# A nanobody against a Microbacteriaceae endonuclease domain-containing protein

The starting design is a 119-residue nanobody (VHH) that sits across a helix and nearby loops of an endonuclease domain-containing protein from Microbacteriaceae. All structures and outcomes here come from a prediction model, not measurement, and real binding may differ.

Target: MVRFRLRRLGIGVRCQVTIGGVGRVDFVIGDCLILEADGGTHDGDGRHRDRVRDATAMALGFVTLRFDTAQILHDWPLVEAAVLAALDRGLHLSV

Starting design: QVQLVESGGGLVQAGGSLRLSCAASGSIFRILGSGWYRQAPGKQRELVATIYSNGYTNYADSVKGRFTISRDNAKNTVYLQMNSLKPEDTAVYYCRHNVSIDGLPEVYWGQGTQVTVSS

Numbering is sequential along each chain rather than by an antibody scheme. The binder's CDR1 (Phe29, Arg30, Leu32) lies against target Leu9, Gly10 and Ile11. Its CDR2 (Tyr52, Asn54) rests on the target helix at Glu80, Leu84, Ala85 and Asp88. CDR3 spans both regions, forming a salt bridge from Arg96 to target Asp88 and hydrogen bonds to target Gly10, Gly12, Leu87, Asp88 and His92. All mutations are in the binder, each step building on the running best.

1. Predicted affinity following R30A, Y52L and N98L turns out higher, and all three are kept. Ala30 only grazes target Leu9 and Gly10, where arginine rested. Leu52 retains target Leu84 but gives up Ala85 and Asp88. Leu98 trades a hydrogen bond to the target Leu87 backbone for packing against Leu87 and Asp88. Leucine plausibly suits this partly nonpolar helix face, though no mutation can be credited individually.

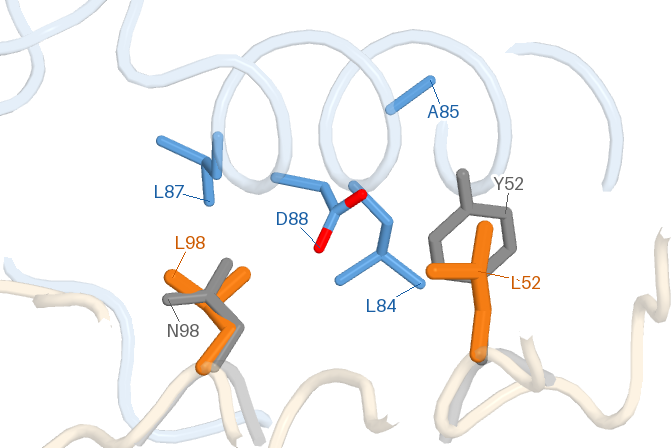
Y52L and N98L beside target Leu84, Ala85, Leu87 and Asp88, with old side chains gray, new ones orange and target residues blue. In every panel, a dashed line is a polar contact in that particular model; a bond that most other predictions lack is treated as absent in the text.

2. After Y56N, the binder is predicted to hold the target more tightly, and the mutation is kept. Tyr56 had no stable contact, while the smaller asparagine brushes target Ala81. Binder Ser100 settles against target Gly10, but binder Leu98 and Leu104 lose packing with Asp88 and Leu93, respectively. These mixed shifts do not clearly explain the gain.

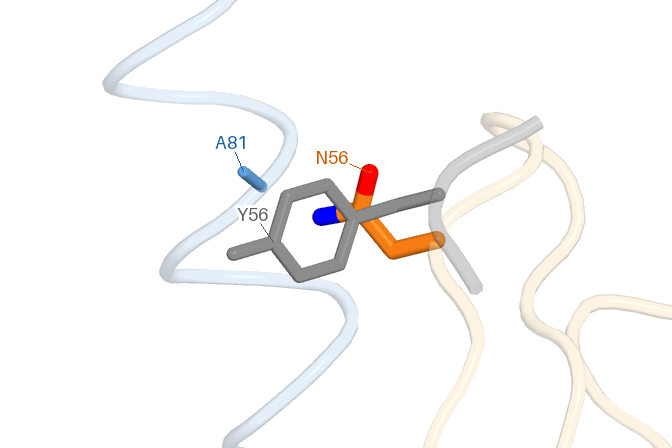
Y56N beside target Ala81.

3. The A30G, L32F variant is expected to bind far more weakly than the running best. The model cannot place it reliably. Ala30 lightly met target Leu9 and Gly10, and Leu32 lay against Ile11 and Leu84. Glycine may loosen CDR1, or phenylalanine may crowd that nonpolar patch.

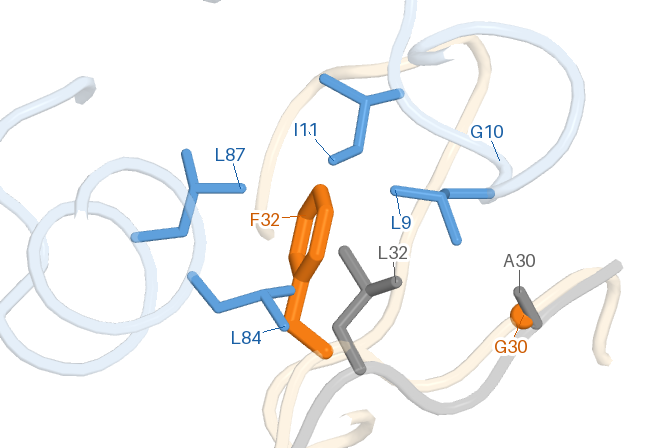
A30G and L32F, overlaid on the earlier pose, with target Leu9, Gly10, Ile11, Leu84 and Leu87.

4. Variant L98D, P105S is predicted to be strongly affinity-lowering. Its position on the target is uncertain. Both original residues rested on target Leu87, and Pro105 also packed and hydrogen-bonded with His92. Polar replacements probably cover Leu87 poorly, and aspartate could be repelled by target Asp88.

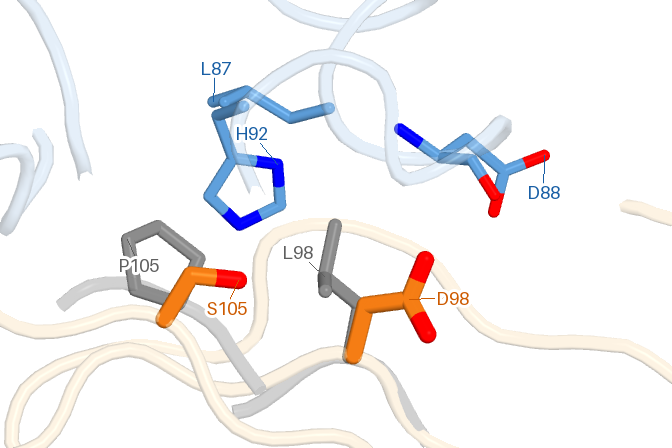
L98D and P105S, overlaid on the earlier pose, with target Leu87, Asp88 and His92.

5. Computed affinity following F29L and L52E is far lower. No dependable binding mode emerges. Phe29 covered target Gly10, while Leu52 met Leu84 and Asp88. Glutamate would put negative charge beside a nonpolar residue and another acid, a plausible cause that this pair does not isolate.

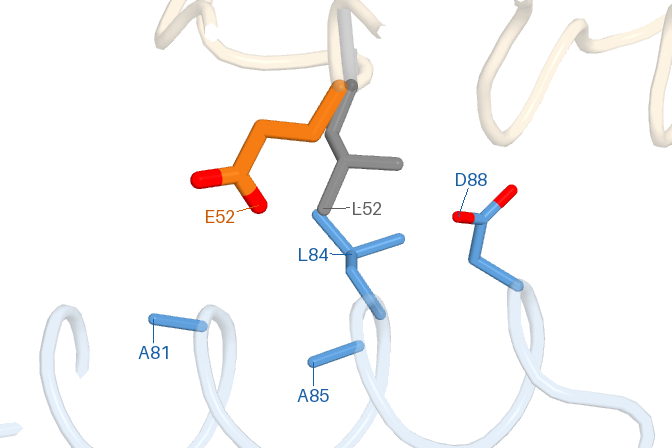
L52E, overlaid on the earlier pose, with target Ala81, Leu84, Ala85 and Asp88.

6. After S100I, the modelled binder holds on far more loosely. Isoleucine lies against target Gly10 and Ile11 but loses serine's hydrogen bond to the Gly10 backbone. Added nonpolar contact apparently cannot replace a small hydroxyl-bearing side chain here.

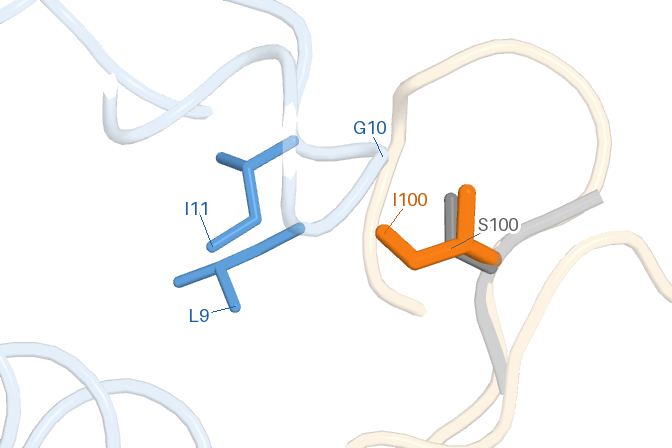
S100I beside target Leu9, Gly10 and Ile11.

7. The L32V variant is predicted to bind much more weakly. Leu32 bridged target Ile11 and Leu84, whereas the shorter valine reaches only Ile11. Binder Pro105 also slips off target Leu87. Leucine's length seems necessary to connect the loop and the helix.

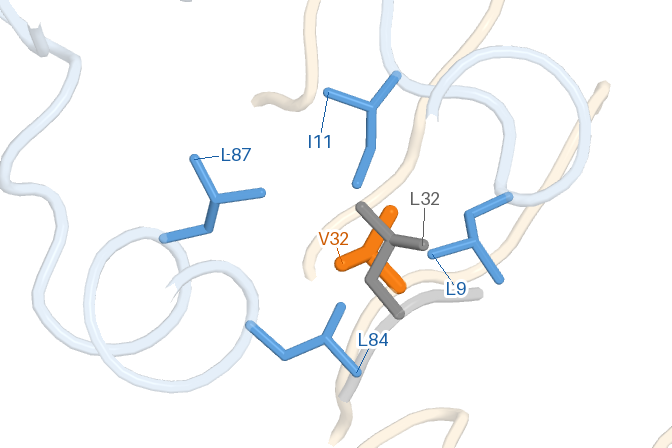
L32V beside target Leu9, Ile11, Leu84 and Leu87.

8. Variant F29Q, T50H is computed to be affinity-lowering. Gln29 still covers target Gly10, and His50, like threonine, only skims Asp88. Binder Leu98 regains target Asp88, while Ser100 loses its packing against Gly10. The contacts change too little to identify a cause, although polar glutamine may be a poorer cover than phenylalanine.

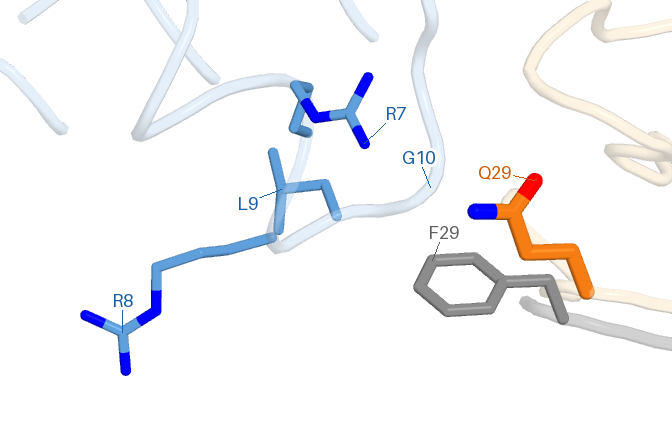
F29Q beside target Arg7, Arg8, Leu9 and Gly10.

9. Predicted affinity following F29L and V107P is higher, and both are carried forward. Leu29 maintains the contact with target Gly10, and Pro107 lightly meets Leu93, where valine had no lasting partner. Binder Ser100 and Pro105 lose packing against target Gly10 and Leu87, respectively, so contacts alone do not explain the gain. Proline may stiffen CDR3, but its share is unknown. Leucine's acceptance at 29 points toward L52E as the problem in step 5.

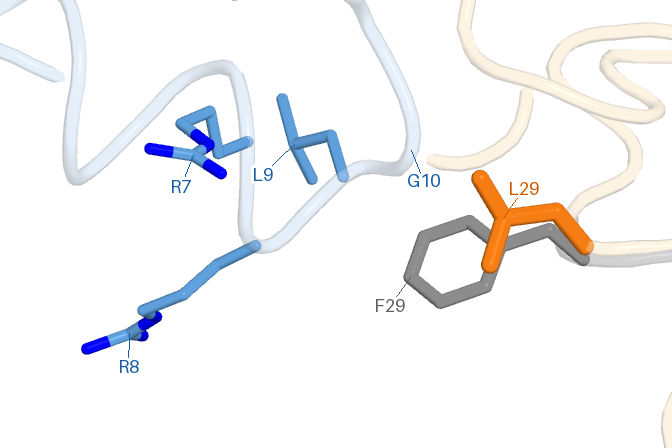
F29L beside target Arg7, Arg8, Leu9 and Gly10.

10. After S100R, the binder is expected to hold on far more loosely. The model finds no reliable placement. Arginine can donate hydrogen bonds but is probably too long to reproduce serine's bond to the target Gly10 backbone. As with isoleucine, a larger side chain seems ill suited.

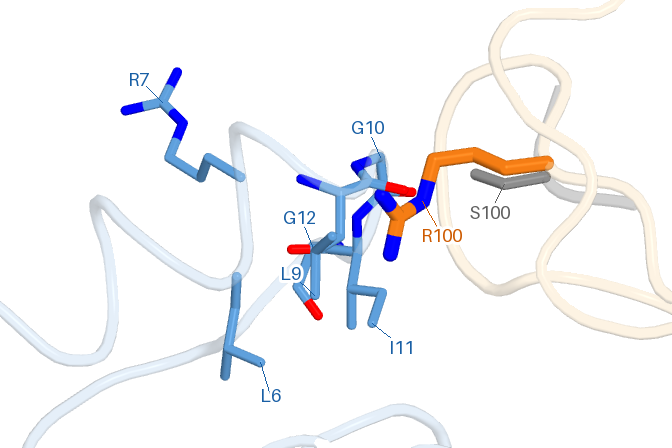
S100R, overlaid on the earlier pose, with target Leu6, Arg7, Leu9, Gly10, Ile11 and Gly12.

11. The R96N, P105V variant is predicted to bind far more weakly. Its docking is unresolved. Asparagine is neutral and cannot form Arg96's salt bridge with target Asp88, and it may be too short for the backbone hydrogen bond there. Valine removes the ring constraint where the binder backbone bonds to target His92. Either could contribute.

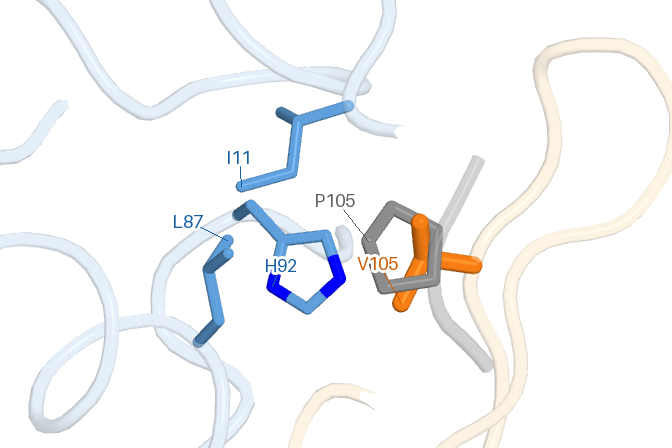
P105V, overlaid on the earlier pose, with target Ile11, Leu87 and His92.

12. Variant L32F is modelled as strongly affinity-lowering. Phenylalanine keeps leucine's contacts with target Leu9, Ile11 and Leu84 and adds Gly10, while binder Pro105 regains target Leu87. The extra contacts do not account for the loss. Since valine also fares poorly, the site probably selects for leucine's size and shape.

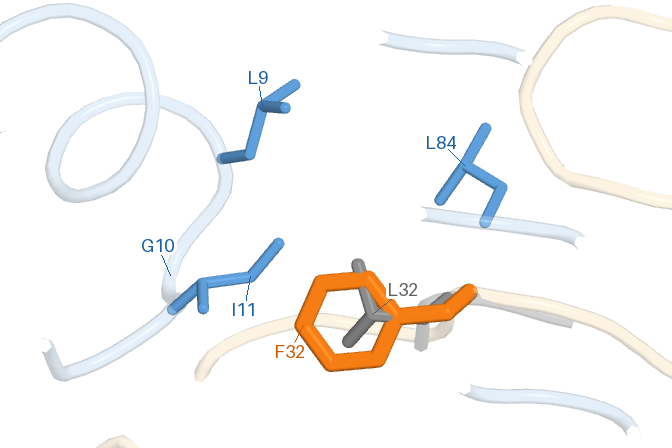
L32F beside target Leu9, Gly10, Ile11 and Leu84.

13. Computed affinity following L29F, L98V and P105G is far lower. The modelled complex is unreliable. Phenylalanine covered target Gly10 in earlier designs, so suspicion falls on the CDR3 mutations. Val98 may fall short of target Leu87, and Gly105 may loosen the backbone that bonds to His92.

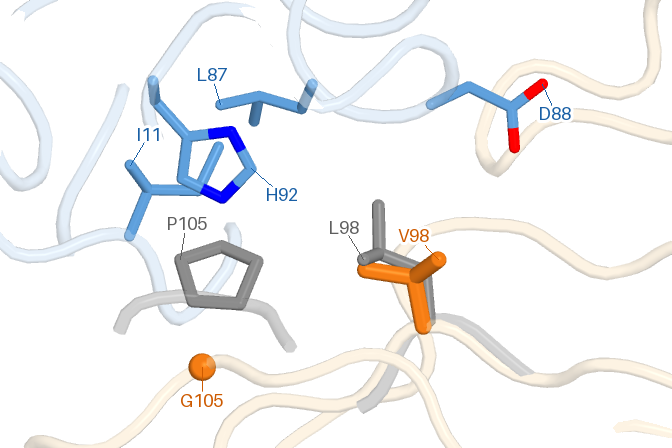
L98V and P105G, overlaid on the earlier pose, with target Ile11, Leu87, Asp88 and His92.

14. After P105V alone, the binder is predicted to hold on more loosely. Valine keeps the backbone hydrogen bond to target His92 and adds packing there, and binder Leu98 regains target Asp88. Proline's advantage may therefore lie in shaping the loop. This loss is milder than in step 11, implicating R96N in that result.

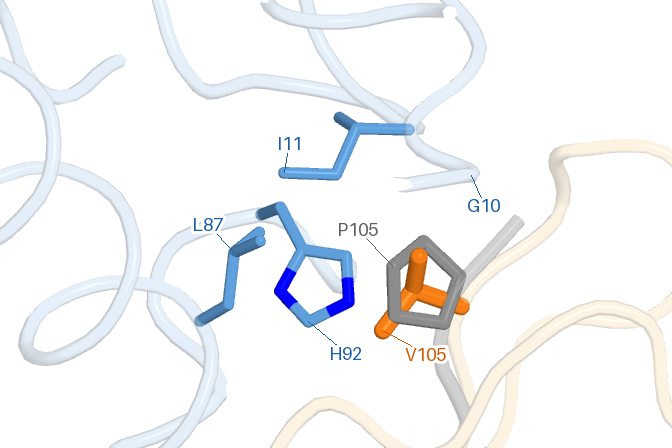
P105V beside target Gly10, Ile11, Leu87 and His92.

15. The S53Y, G103I, P105I variant is expected to bind far more weakly. It has no trustworthy placement. Ser53 only brushed target Leu84, while Gly103 and Pro105 made backbone hydrogen bonds to Gly12 and His92. Bulkier residues could disturb any of these sites, and their effects cannot be separated.

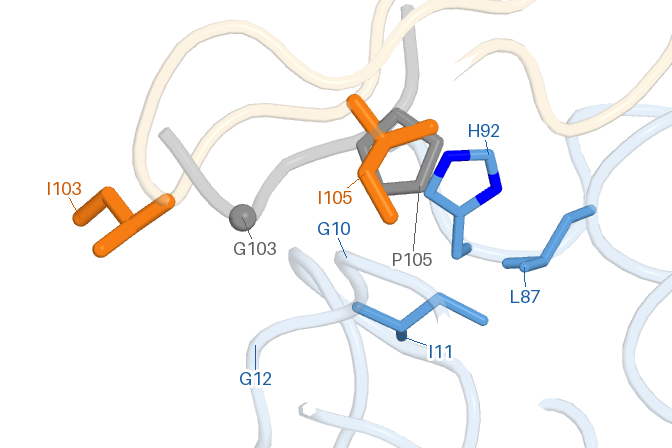
G103I and P105I, overlaid on the earlier pose, with target Gly10, Ile11, Gly12, Leu87 and His92.

16. Variant R96H, G103L is predicted to be strongly affinity-lowering. The model again leaves its position uncertain. Histidine, shorter and mostly neutral, is unlikely to replace arginine at target Asp88. Leucine may obstruct Gly103's close backbone pairing with target Gly12.

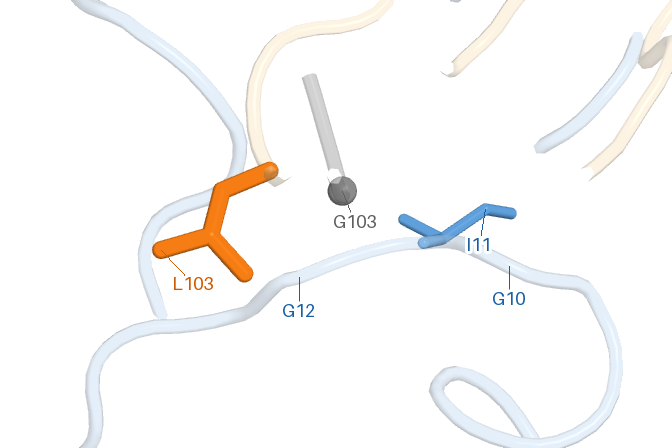
G103L, overlaid on the earlier pose, with target Gly10, Ile11 and Gly12.

17. Predicted affinity following G103V is far lower. This mutation alone leaves the model without a credible binding mode. Glycine probably supplies the clearance or backbone angles needed to hydrogen-bond with target Gly12, consistent with the isoleucine and leucine variants.

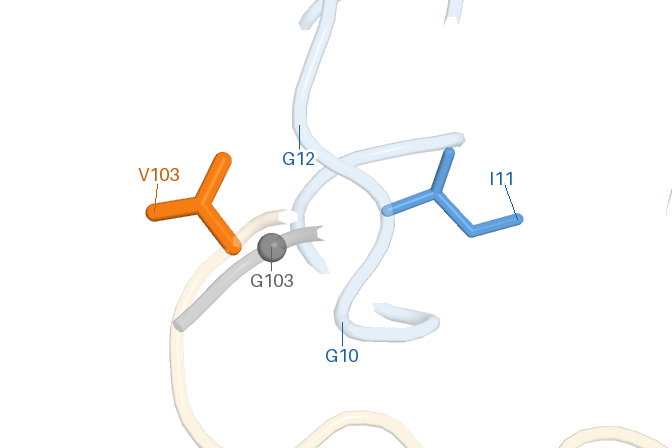
G103V with target Gly10, Ile11 and Gly12.

18. After N54H, R96Y and S100A, the modelled binder holds on far more loosely. No convincing arrangement is found. Tyr96 lacks the charge that paired with target Asp88, Ala100 lacks the hydroxyl that bonded to Gly10, and His54 adds bulk where asparagine met Leu84. Losing these polar anchors is a likely explanation, though none is isolated.

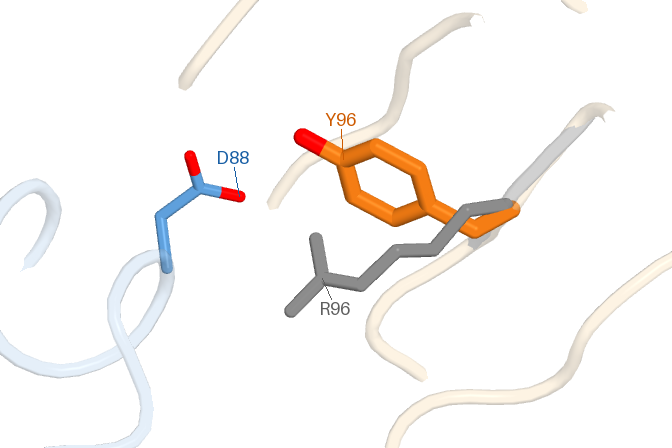
R96Y, overlaid on the earlier pose, with target Asp88.

The best design overall is that of step 9, carrying F29L, R30A, Y52L, Y56N, N98L and V107P. Its interface is modelled with confidence, and its predicted binding is far stronger than that of the start.

Final design: QVQLVESGGGLVQAGGSLRLSCAASGSILAILGSGWYRQAPGKQRELVATILSNGNTNYADSVKGRFTISRDNAKNTVYLQMNSLKPEDTAVYYCRHLVSIDGLPEPYWGQGTQVTVSS

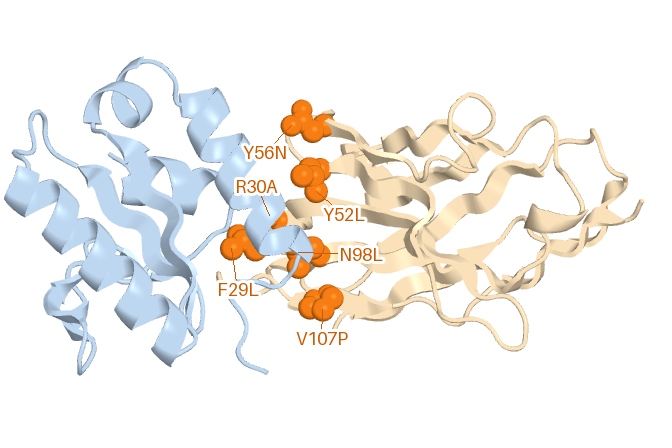
The final complex, with the target pale blue, the binder pale orange and side chains that differ from the start as orange spheres.

The predictions favor leucine-sized nonpolar contacts alongside precise polar anchors. Binder Leu32 spans target Leu9, Ile11 and Leu84, and both valine and phenylalanine are disfavored there. Binder Leu29, Leu52, Leu98 and Leu104 cover target Gly10, Leu84, Leu87 and Leu93, respectively, and Asn54 also meets Leu84. The evidence for leucine at 29, 52 and 98 comes from combined mutations, and 104 is never varied. At 56, asparagine is favored over tyrosine.

Among the anchors, the target's Gly10 backbone favors a small hydrogen-bonding Ser100, Gly12 favors Gly103, and His92 favors the constrained backbone of Pro105. Target Asp88 appears to want the long, positive Arg96, although that residue is only replaced in combinations. The predictions argue against bulk at binder positions 100 and 103 and, less directly, against acids at 52 and 98. Extra contacts alone do not ensure stronger predicted binding.